# Shaping a minibinder against L-xylulose reductase

The surface this binder covers on L-xylulose reductase is a patchwork of loops and helices. Nonpolar side chains line much of it, with lysines, arginines and a few acidic residues scattered among them. The binder is a 73-residue miniprotein with three helices.

Target sequence: MVTGAGKGIGRQISLDLAKNGAFVVAISRSTEDLKSLQEQIQQMGKTCKMIQADLGNVEECKRAATEAAQLDIDLLVNNAGISKMGLLVDLTVEDWDAVLNVNLRAVFIISQIISKGMIKRRKGAIVNISSQASSVGLEKHSSYCASKGALDQLTRVMSLELGKHNIRVNAVNPTVVLTDMGKTAWSDPKRSGPMLAQIPLGRFAEPSDVSEAVLFLLSPKASMINGITLPIDGGFLASKL

Starting binder: GLTQSEVFDIFEEANAENPNPIDPDSPDFHDAYAFMYLFYRRNPDLTREELREKIRDFLEIVGAALAAEAASR

Computed backbone of the complex, before any changes:
Amino acid sequence: MVTGAGKGIGRQISLDLAKNGAFVVAISRSTEDLKSLQEQIQQMGKTCKMIQADLGNVEECKRAATEAAQLDIDLLVNNAGISKMGLLVDLTVEDWDAVLNVNLRAVFIISQIISKGMIKRRKGAIVNISSQASSVGLEKHSSYCASKGALDQLTRVMSLELGKHNIRVNAVNPTVVLTDMGKTAWSDPKRSGPMLAQIPLGRFAEPSDVSEAVLFLLSPKASMINGITLPIDGGFLASKL
Amino acid sequence: GLTQSEVFDIFEEANAENPNPIDPDSPDFHDAYAFMYLFYRRNPDLTREELREKIRDFLEIVGAALAAEAASR
Repeated sequence: MVTGAGKGIGRQISLDLAKNGAFVVAISRSTEDLKSLQEQIQQMGKTCKMIQADLGNVEECKRAATEAAQLDIDLLVNNAGISKMGLLVDLTVEDWDAVLNVNLRAVFIISQIISKGMIKRRKGAIVNISSQASSVGLEKHSSYCASKGALDQLTRVMSLELGKHNIRVNAVNPTVVLTDMGKTAWSDPKRSGPMLAQIPLGRFAEPSDVSEAVLFLLSPKASMINGITLPIDGGFLASKL
Repeated sequence: GLTQSEVFDIFEEANAENPNPIDPDSPDFHDAYAFMYLFYRRNPDLTREELREKIRDFLEIVGAALAAEAASR
């Protein structure tokens, strides 16, 4: 099961899971993006299930998770996320709640429902898509940073409680992620060079870089990896200078 | 030097002027802003106009990449 599966990182994870023989249950608010993803998975000769849901809504989270749980979910990727900007003194409670409801509360609701089946089968792995924002504060981003900081701690608590049931729970913390199709726009070293100098590996991450790490953490190859927050940033935050 | 709020205002203005603006409500906007703020922190001698130029270059790259990804879906 993958949330926020319609585009970006979540779409790439869904495609790579399907390529590796997983039956994908994809969750997105966008019916159009889900249809496009389904067509692409079907062109691989694979089958999948699409569930439209607004994860800002409690009853839609419960419905989507309950519907997915009928398929005995072994692998969960919580990727859905939004941001709302505002100074602390100006940010509305409605915008604050909107961010926490998608980035944190939806993860709690979905993981609660899905993990019950994983506990019964004693089989599961969960990856939460966090951010560099979990450890780095920025002005006008109080709700987003708070949601991702809280998600890292929720990941640790989930790993402690679910570990006794043979379920692993980890987070990944990506930074700027660009598609290959965007690389031609930044091939000029005069424009990209100063920005790329901040990344020790000398390039931006791609959706595939995040997806490969997520698939590894979901796989039996990561059998002793539980409760971590894994940076996927090419060394960008290795120095806090 | 510039405050984080001043860096943000430069970033937001440059994004609004970009042919392919990043959605301000997306995590991509947050990640792009964070990248350029840390760029400024590592290059604190940049003038406002020098920083604006670097932000424009970066946003042209990121905005084009996100627009190309959207079109491929």

All the structures and binding effects here come from computation, not from experiment. Each round makes one swap in the binder and compares it with the reference, the best design up to that point. The starting binder is the first reference.

## Round 1: F35K

What happens when lysine replaces phenylalanine in helix 2?

Prediction: The variant binds worse. Binder F35 sits in a largely nonpolar pocket formed by target V176, M195, Q198, I199, F204 and F236. With lysine, no reliable bound structure emerges. Burying a charge among these side chains is probably costly, and the ring's broad surface is lost too. F35 stays.

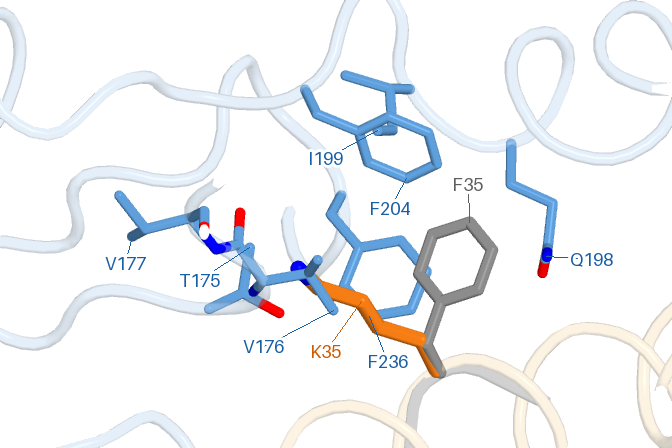
F35K, overlaid on the earlier design's pose near target V176, I199, F204 and F236, with the old side chain gray, the new one orange and target residues blue. These views use one predicted model apiece and draw its polar contacts as dashes; some don't hold up in repeat predictions, and the text doesn't count them.

## Round 2: E60R

How does a charge reversal in helix 3 fare?

Prediction: The effect is negative. Binder E60 forms a salt bridge with target R191, whereas the arginine variant cannot be placed with confidence. Repulsion between the two positive side chains is a likely cause. The reference keeps E60.

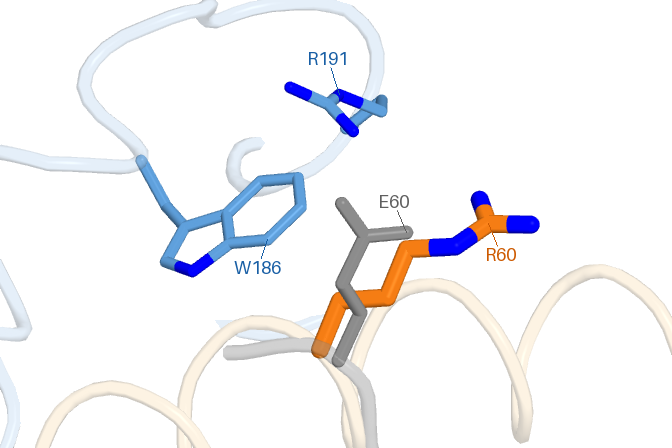
E60R with target W186 and R191.

## Round 3: F35M

What does methionine do at position 35?

Prediction: This design is inferior by the score, and its placement on the target is uncertain. Methionine is nonpolar, so charge cannot be the explanation here. The pocket around target V176, F204 and F236 seems to prefer a broad, rigid ring to a flexible chain. The swap is dropped.

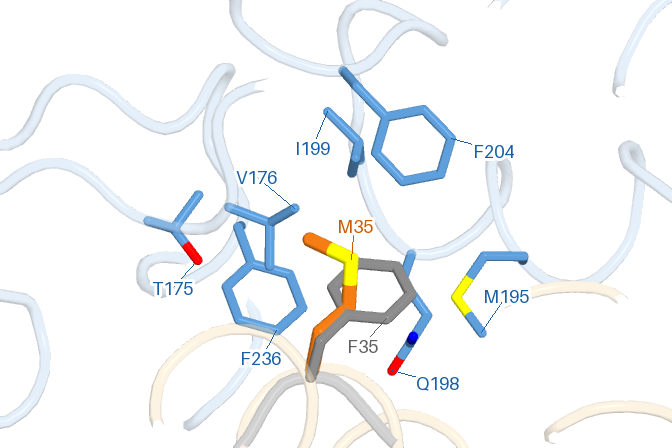
F35M with target V176, M195, I199, F204 and F236.

## Round 4: S26D

What comes of adding an acid to the loop before helix 2?

Prediction: Binding is about the same. Binder S26 only grazes target S83, while aspartate forms a salt bridge with target K7. Water competes for exposed charges, which may explain why the new pair brings no clear gain. S26 is retained.

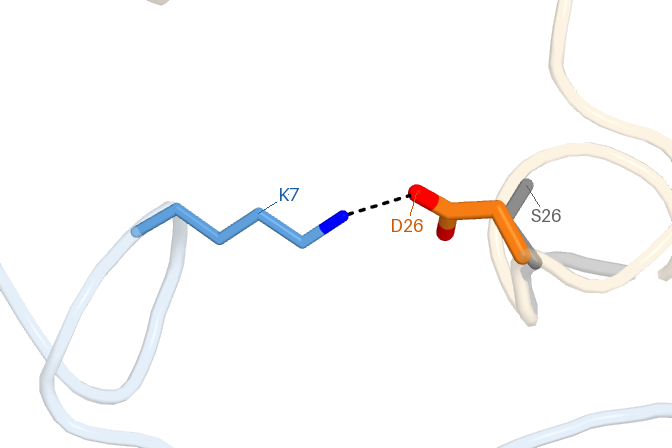
S26D with target K7.

## Round 5: E69M

How does methionine compare with glutamate late in helix 3?

Prediction: The swap is computed to be unfavorable. Binder E69 hydrogen bonds to the backbone of target G8 and rests against target T179. Methionine has similar reach but is a poor hydrogen-bond acceptor, which may be why the variant finds no dependable pose. E69 stays.

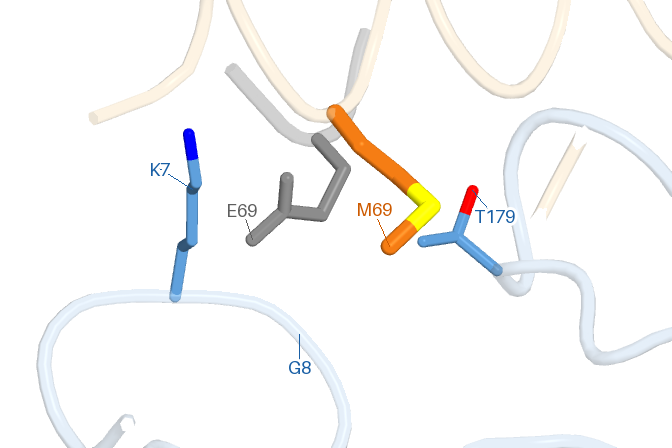
E69M with target K7, G8 and T179.

## Round 6: E69P

What about proline at the same position?

Prediction: By the model, this variant is less likely to bind, and no convincing complex forms. Like methionine, proline lacks the carboxylate that suits the backbone of target G8, a plausible shared cause. It may also distort the end of helix 3. The reference is unchanged.

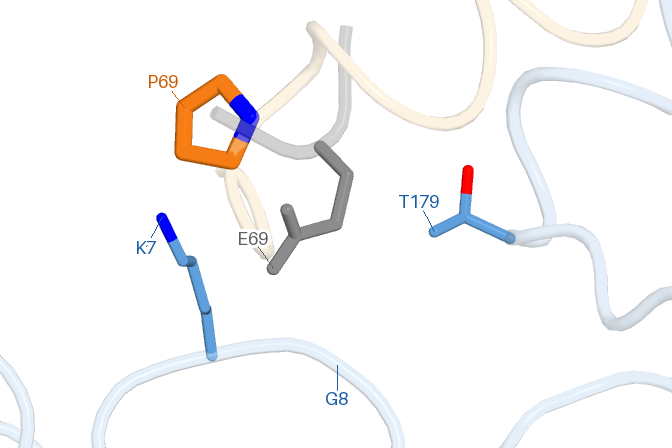
E69P with target K7, G8 and T179.

## Round 7: F35T

How does threonine fare at position 35?

Prediction: Binding is worse, with no trustworthy pose. Threonine is short and polar, and probably leaves much of the pocket between target V176, I199 and F236 empty. The lysine, methionine and threonine results together suggest that the size and shape of the aromatic ring matter. F35 remains.

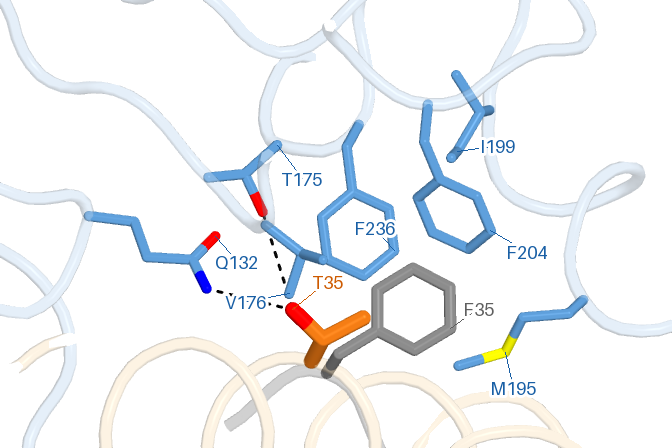
F35T with target V176, M195, I199, F204 and F236.

## Round 8: H30A

What follows when alanine replaces histidine in helix 2?

Prediction: The design binds far better. Binder H30 lies against target A133, L138, H141 and Y144, whereas alanine touches only H141 and Y144. The bulky, polar ring may have crowded this site, and alanine also favors a helix.

The surrounding interface shifts as well. Binder Q4 gains a hydrogen bond to the backbone of target G137, binder F8 meets target E139, and binder E12 takes over from D9 in the salt bridge with target K140. Binder D25 gives up its backbone hydrogen bond with target S83 and its salt bridge with target K84. H30A becomes the reference.

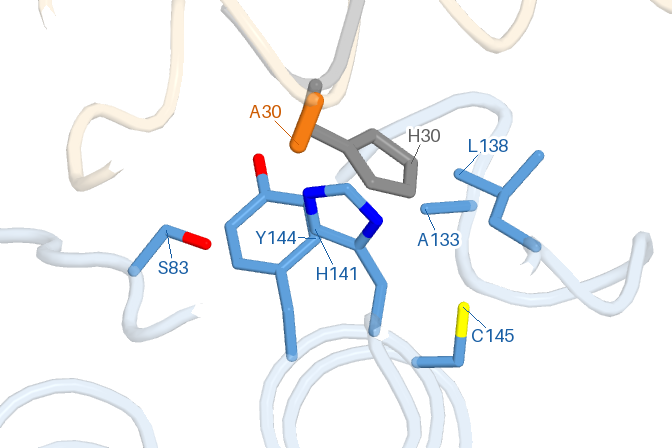
H30A with target A133, L138, H141 and Y144.

## Round 9: F29Y

What does an added hydroxyl do early in helix 2?

Prediction: Its effect is negative. Both rings contact target M85 and H141, so the local contacts do not explain the result. Elsewhere, binder D25 recovers its bonds to target S83 and K84 but loses its hydrogen bond to the M85 backbone. Binder F8 leaves target E139, and binder Y37 leaves target V136. F29 is kept.

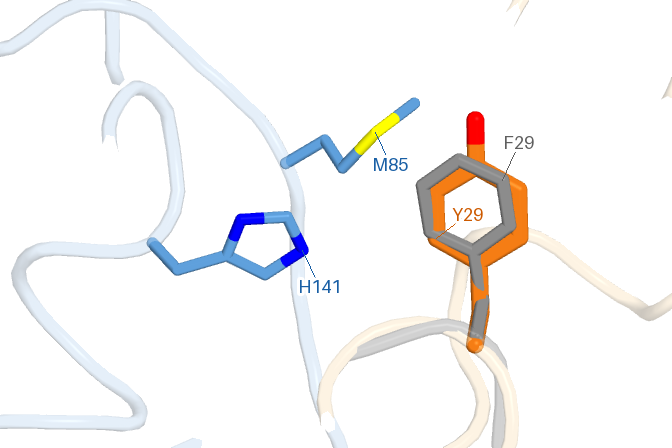
F29Y with target M85 and H141.

## Round 10: L38M

How does methionine compare with leucine in helix 2?

Prediction: The variant is inferior by the score. Either side chain rests on target F236. As in round 9, binder D25 regains its earlier bonds while binder F8 and Y37 lose touch with target E139 and V136. Binder K54 also parts from target P194. Leucine's branched shape may hold the helix in a better position, and L38 stays.

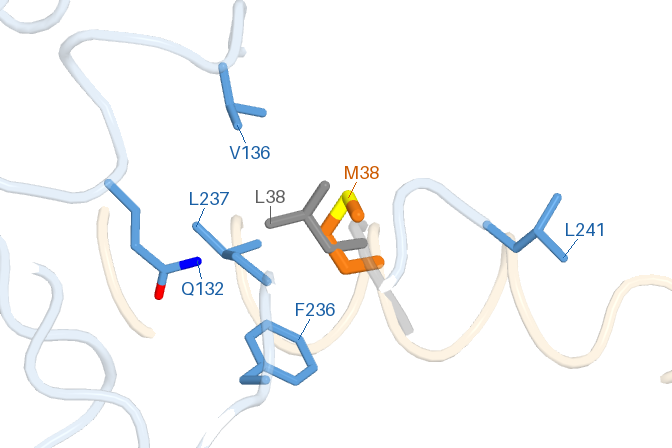
L38M with target V136, F236, L237 and L241.

## Round 11: R41L

What happens when leucine replaces an arginine in helix 2?

Prediction: The effect is roughly neutral. Binder R41 leans on target L241, while the shorter leucine makes no consistent contact with the target. This suggests that the arginine's contact contributes little. The reference retains R41.

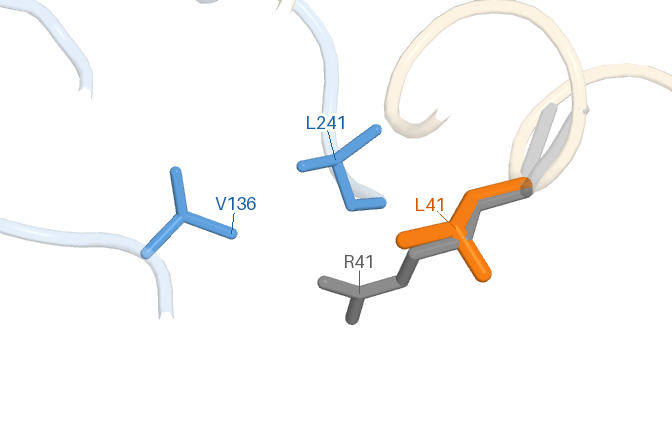
R41L with target V136 and L241.

## Round 12: R42K

How does lysine fare in place of the neighboring arginine?

Prediction: The swap is computed to be favorable. Both residues contact target F236 and L241 and hydrogen bond to the F236 backbone. Arginine also bonds to the backbone of target S239, whereas lysine bonds to its side chain. Binder L38 gains contact with target L237. The smaller charged tip may let this stretch of helix settle more closely. R42K joins H30A in the reference.

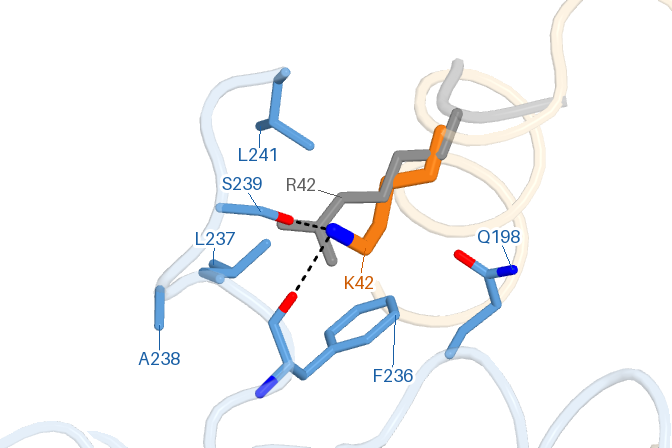
R42K with target F236, L237, S239 and L241.

## Round 13: Q4W

What does tryptophan do near the start of helix 1?

Prediction: The design binds far worse. Binder Q4 hydrogen bonds to the backbone of target G137 and E139 and lies along L138 and E139. Tryptophan loses those bonds and merely brushes E139, while binder Y37 shifts from target V136 to L138. Exposed backbone probably suits a slim amide, which can both donate and accept hydrogen bonds, better than a bulky ring. Q4 stays.

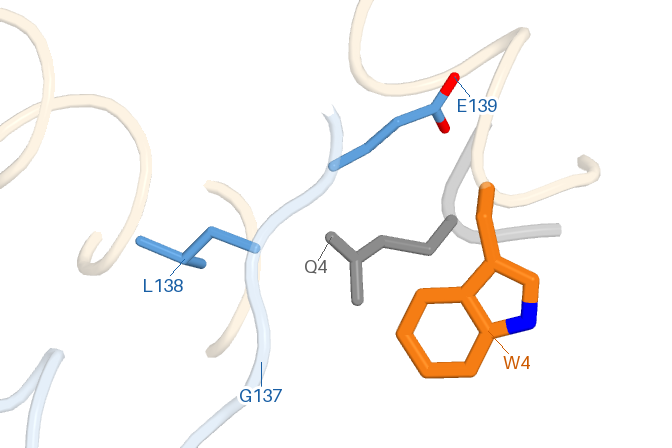
Q4W with target G137, L138 and E139.

## Round 14: E60D

What comes of shortening the acid at position 60?

Prediction: The two designs are about level by the score. Aspartate keeps the salt bridge with target R191 but loses glutamate's additional close contact with it, and binder K42 picks up target Q198. Together with round 2, this suggests that charge matters more than length here. E60 is retained.

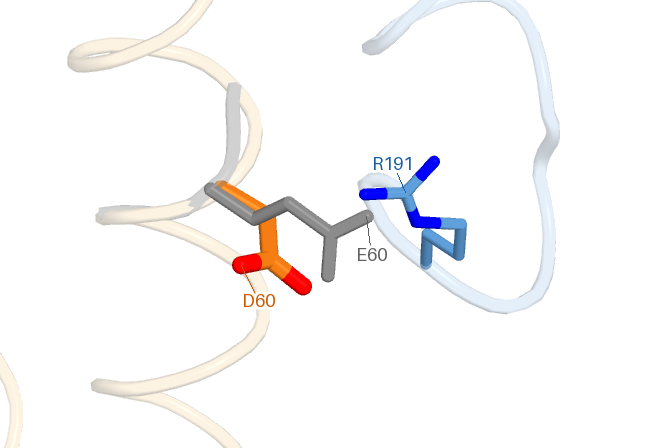
E60D with target R191.

## Round 15: F39K

How does lysine compare with phenylalanine at position 39 of helix 2?

Prediction: The variant is less likely to bind, by the model. Binder F39 covers target P194, M195 and Q198. Lysine hydrogen bonds to Q198 and to the P194 and M195 backbone, and touches M195 and F236. However, binder L38 loses target L237, binder R41 loses target L241, and binder K42 moves its bond from the target S239 side chain to the backbone. The new bonds apparently do not repay the loss of the ring and the cost of partly burying a charge. F39 remains.

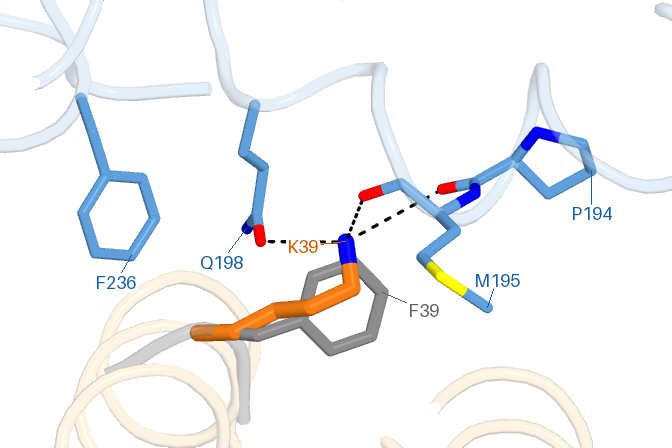
F39K with target P194, M195, Q198 and F236.

## Round 16: K54I

What happens when isoleucine replaces lysine in helix 3?

Prediction: The effect is positive. Binder K54 touches target P194, and isoleucine contacts both P194 and M195. A branched hydrocarbon plausibly suits this nonpolar patch better than a charged chain does. The gain comes even though binder S72 loses contact with target M181 and binder R73 loses a hydrogen bond to target S36. K54I enters the reference.

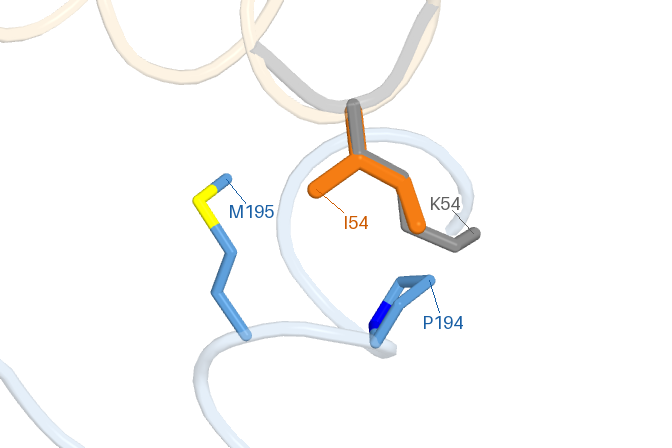
K54I with target P194 and M195.

## The final design

The best design carries H30A, R42K and K54I. It is predicted to bind far better than the starting binder, with a confidently modelled interface. H30A provides the one large step up.

Final binder: GLTQSEVFDIFEEANAENPNPIDPDSPDFADAYAFMYLFYRKNPDLTREELREIIRDFLEIVGAALAAEAASR

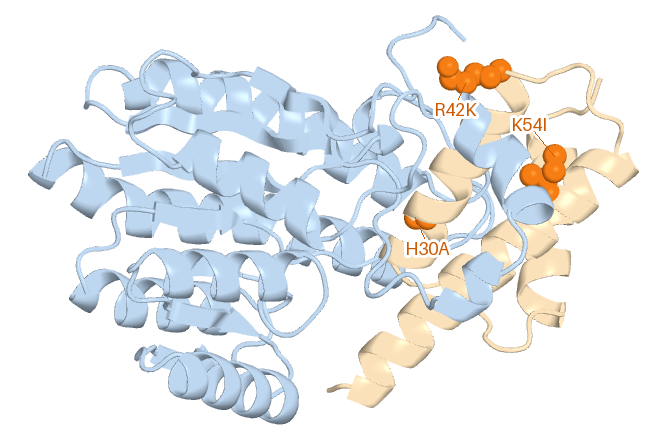
The whole final complex, with the target pale blue, the binder pale orange and the side chains changed by H30A, R42K and K54I as orange spheres.

## What this target wants from a binder

The predictions favor a nonpolar center, with binder F35 in the pocket of target V176, I199, F204 and F236. Around it they favor leucine at binder position 38 against target F236 and L237, and phenylalanine at 39 and isoleucine at 54 over target P194 and M195. Beside target H141 and Y144, they favor a small alanine at binder position 30, with phenylalanine at 29.

Among the polar contacts, the predictions favor binder Q4 at the target G137 and E139 backbone, binder K42 at target F236 and S239, binder E69 at target G8, and either acid at binder position 60 facing target R191. Binder positions 26 and 41 tolerate the swaps tried.

The computed results argue against giving up the rings at binder positions 35 and 39, placing a positive charge at 60, or replacing the hydrogen-bonding side chains at 4 and 69 with nonpolar ones. Even mild swaps such as F29Y and L38M are best avoided, and an extra salt bridge or hydrogen bond is not enough by itself to improve predicted binding.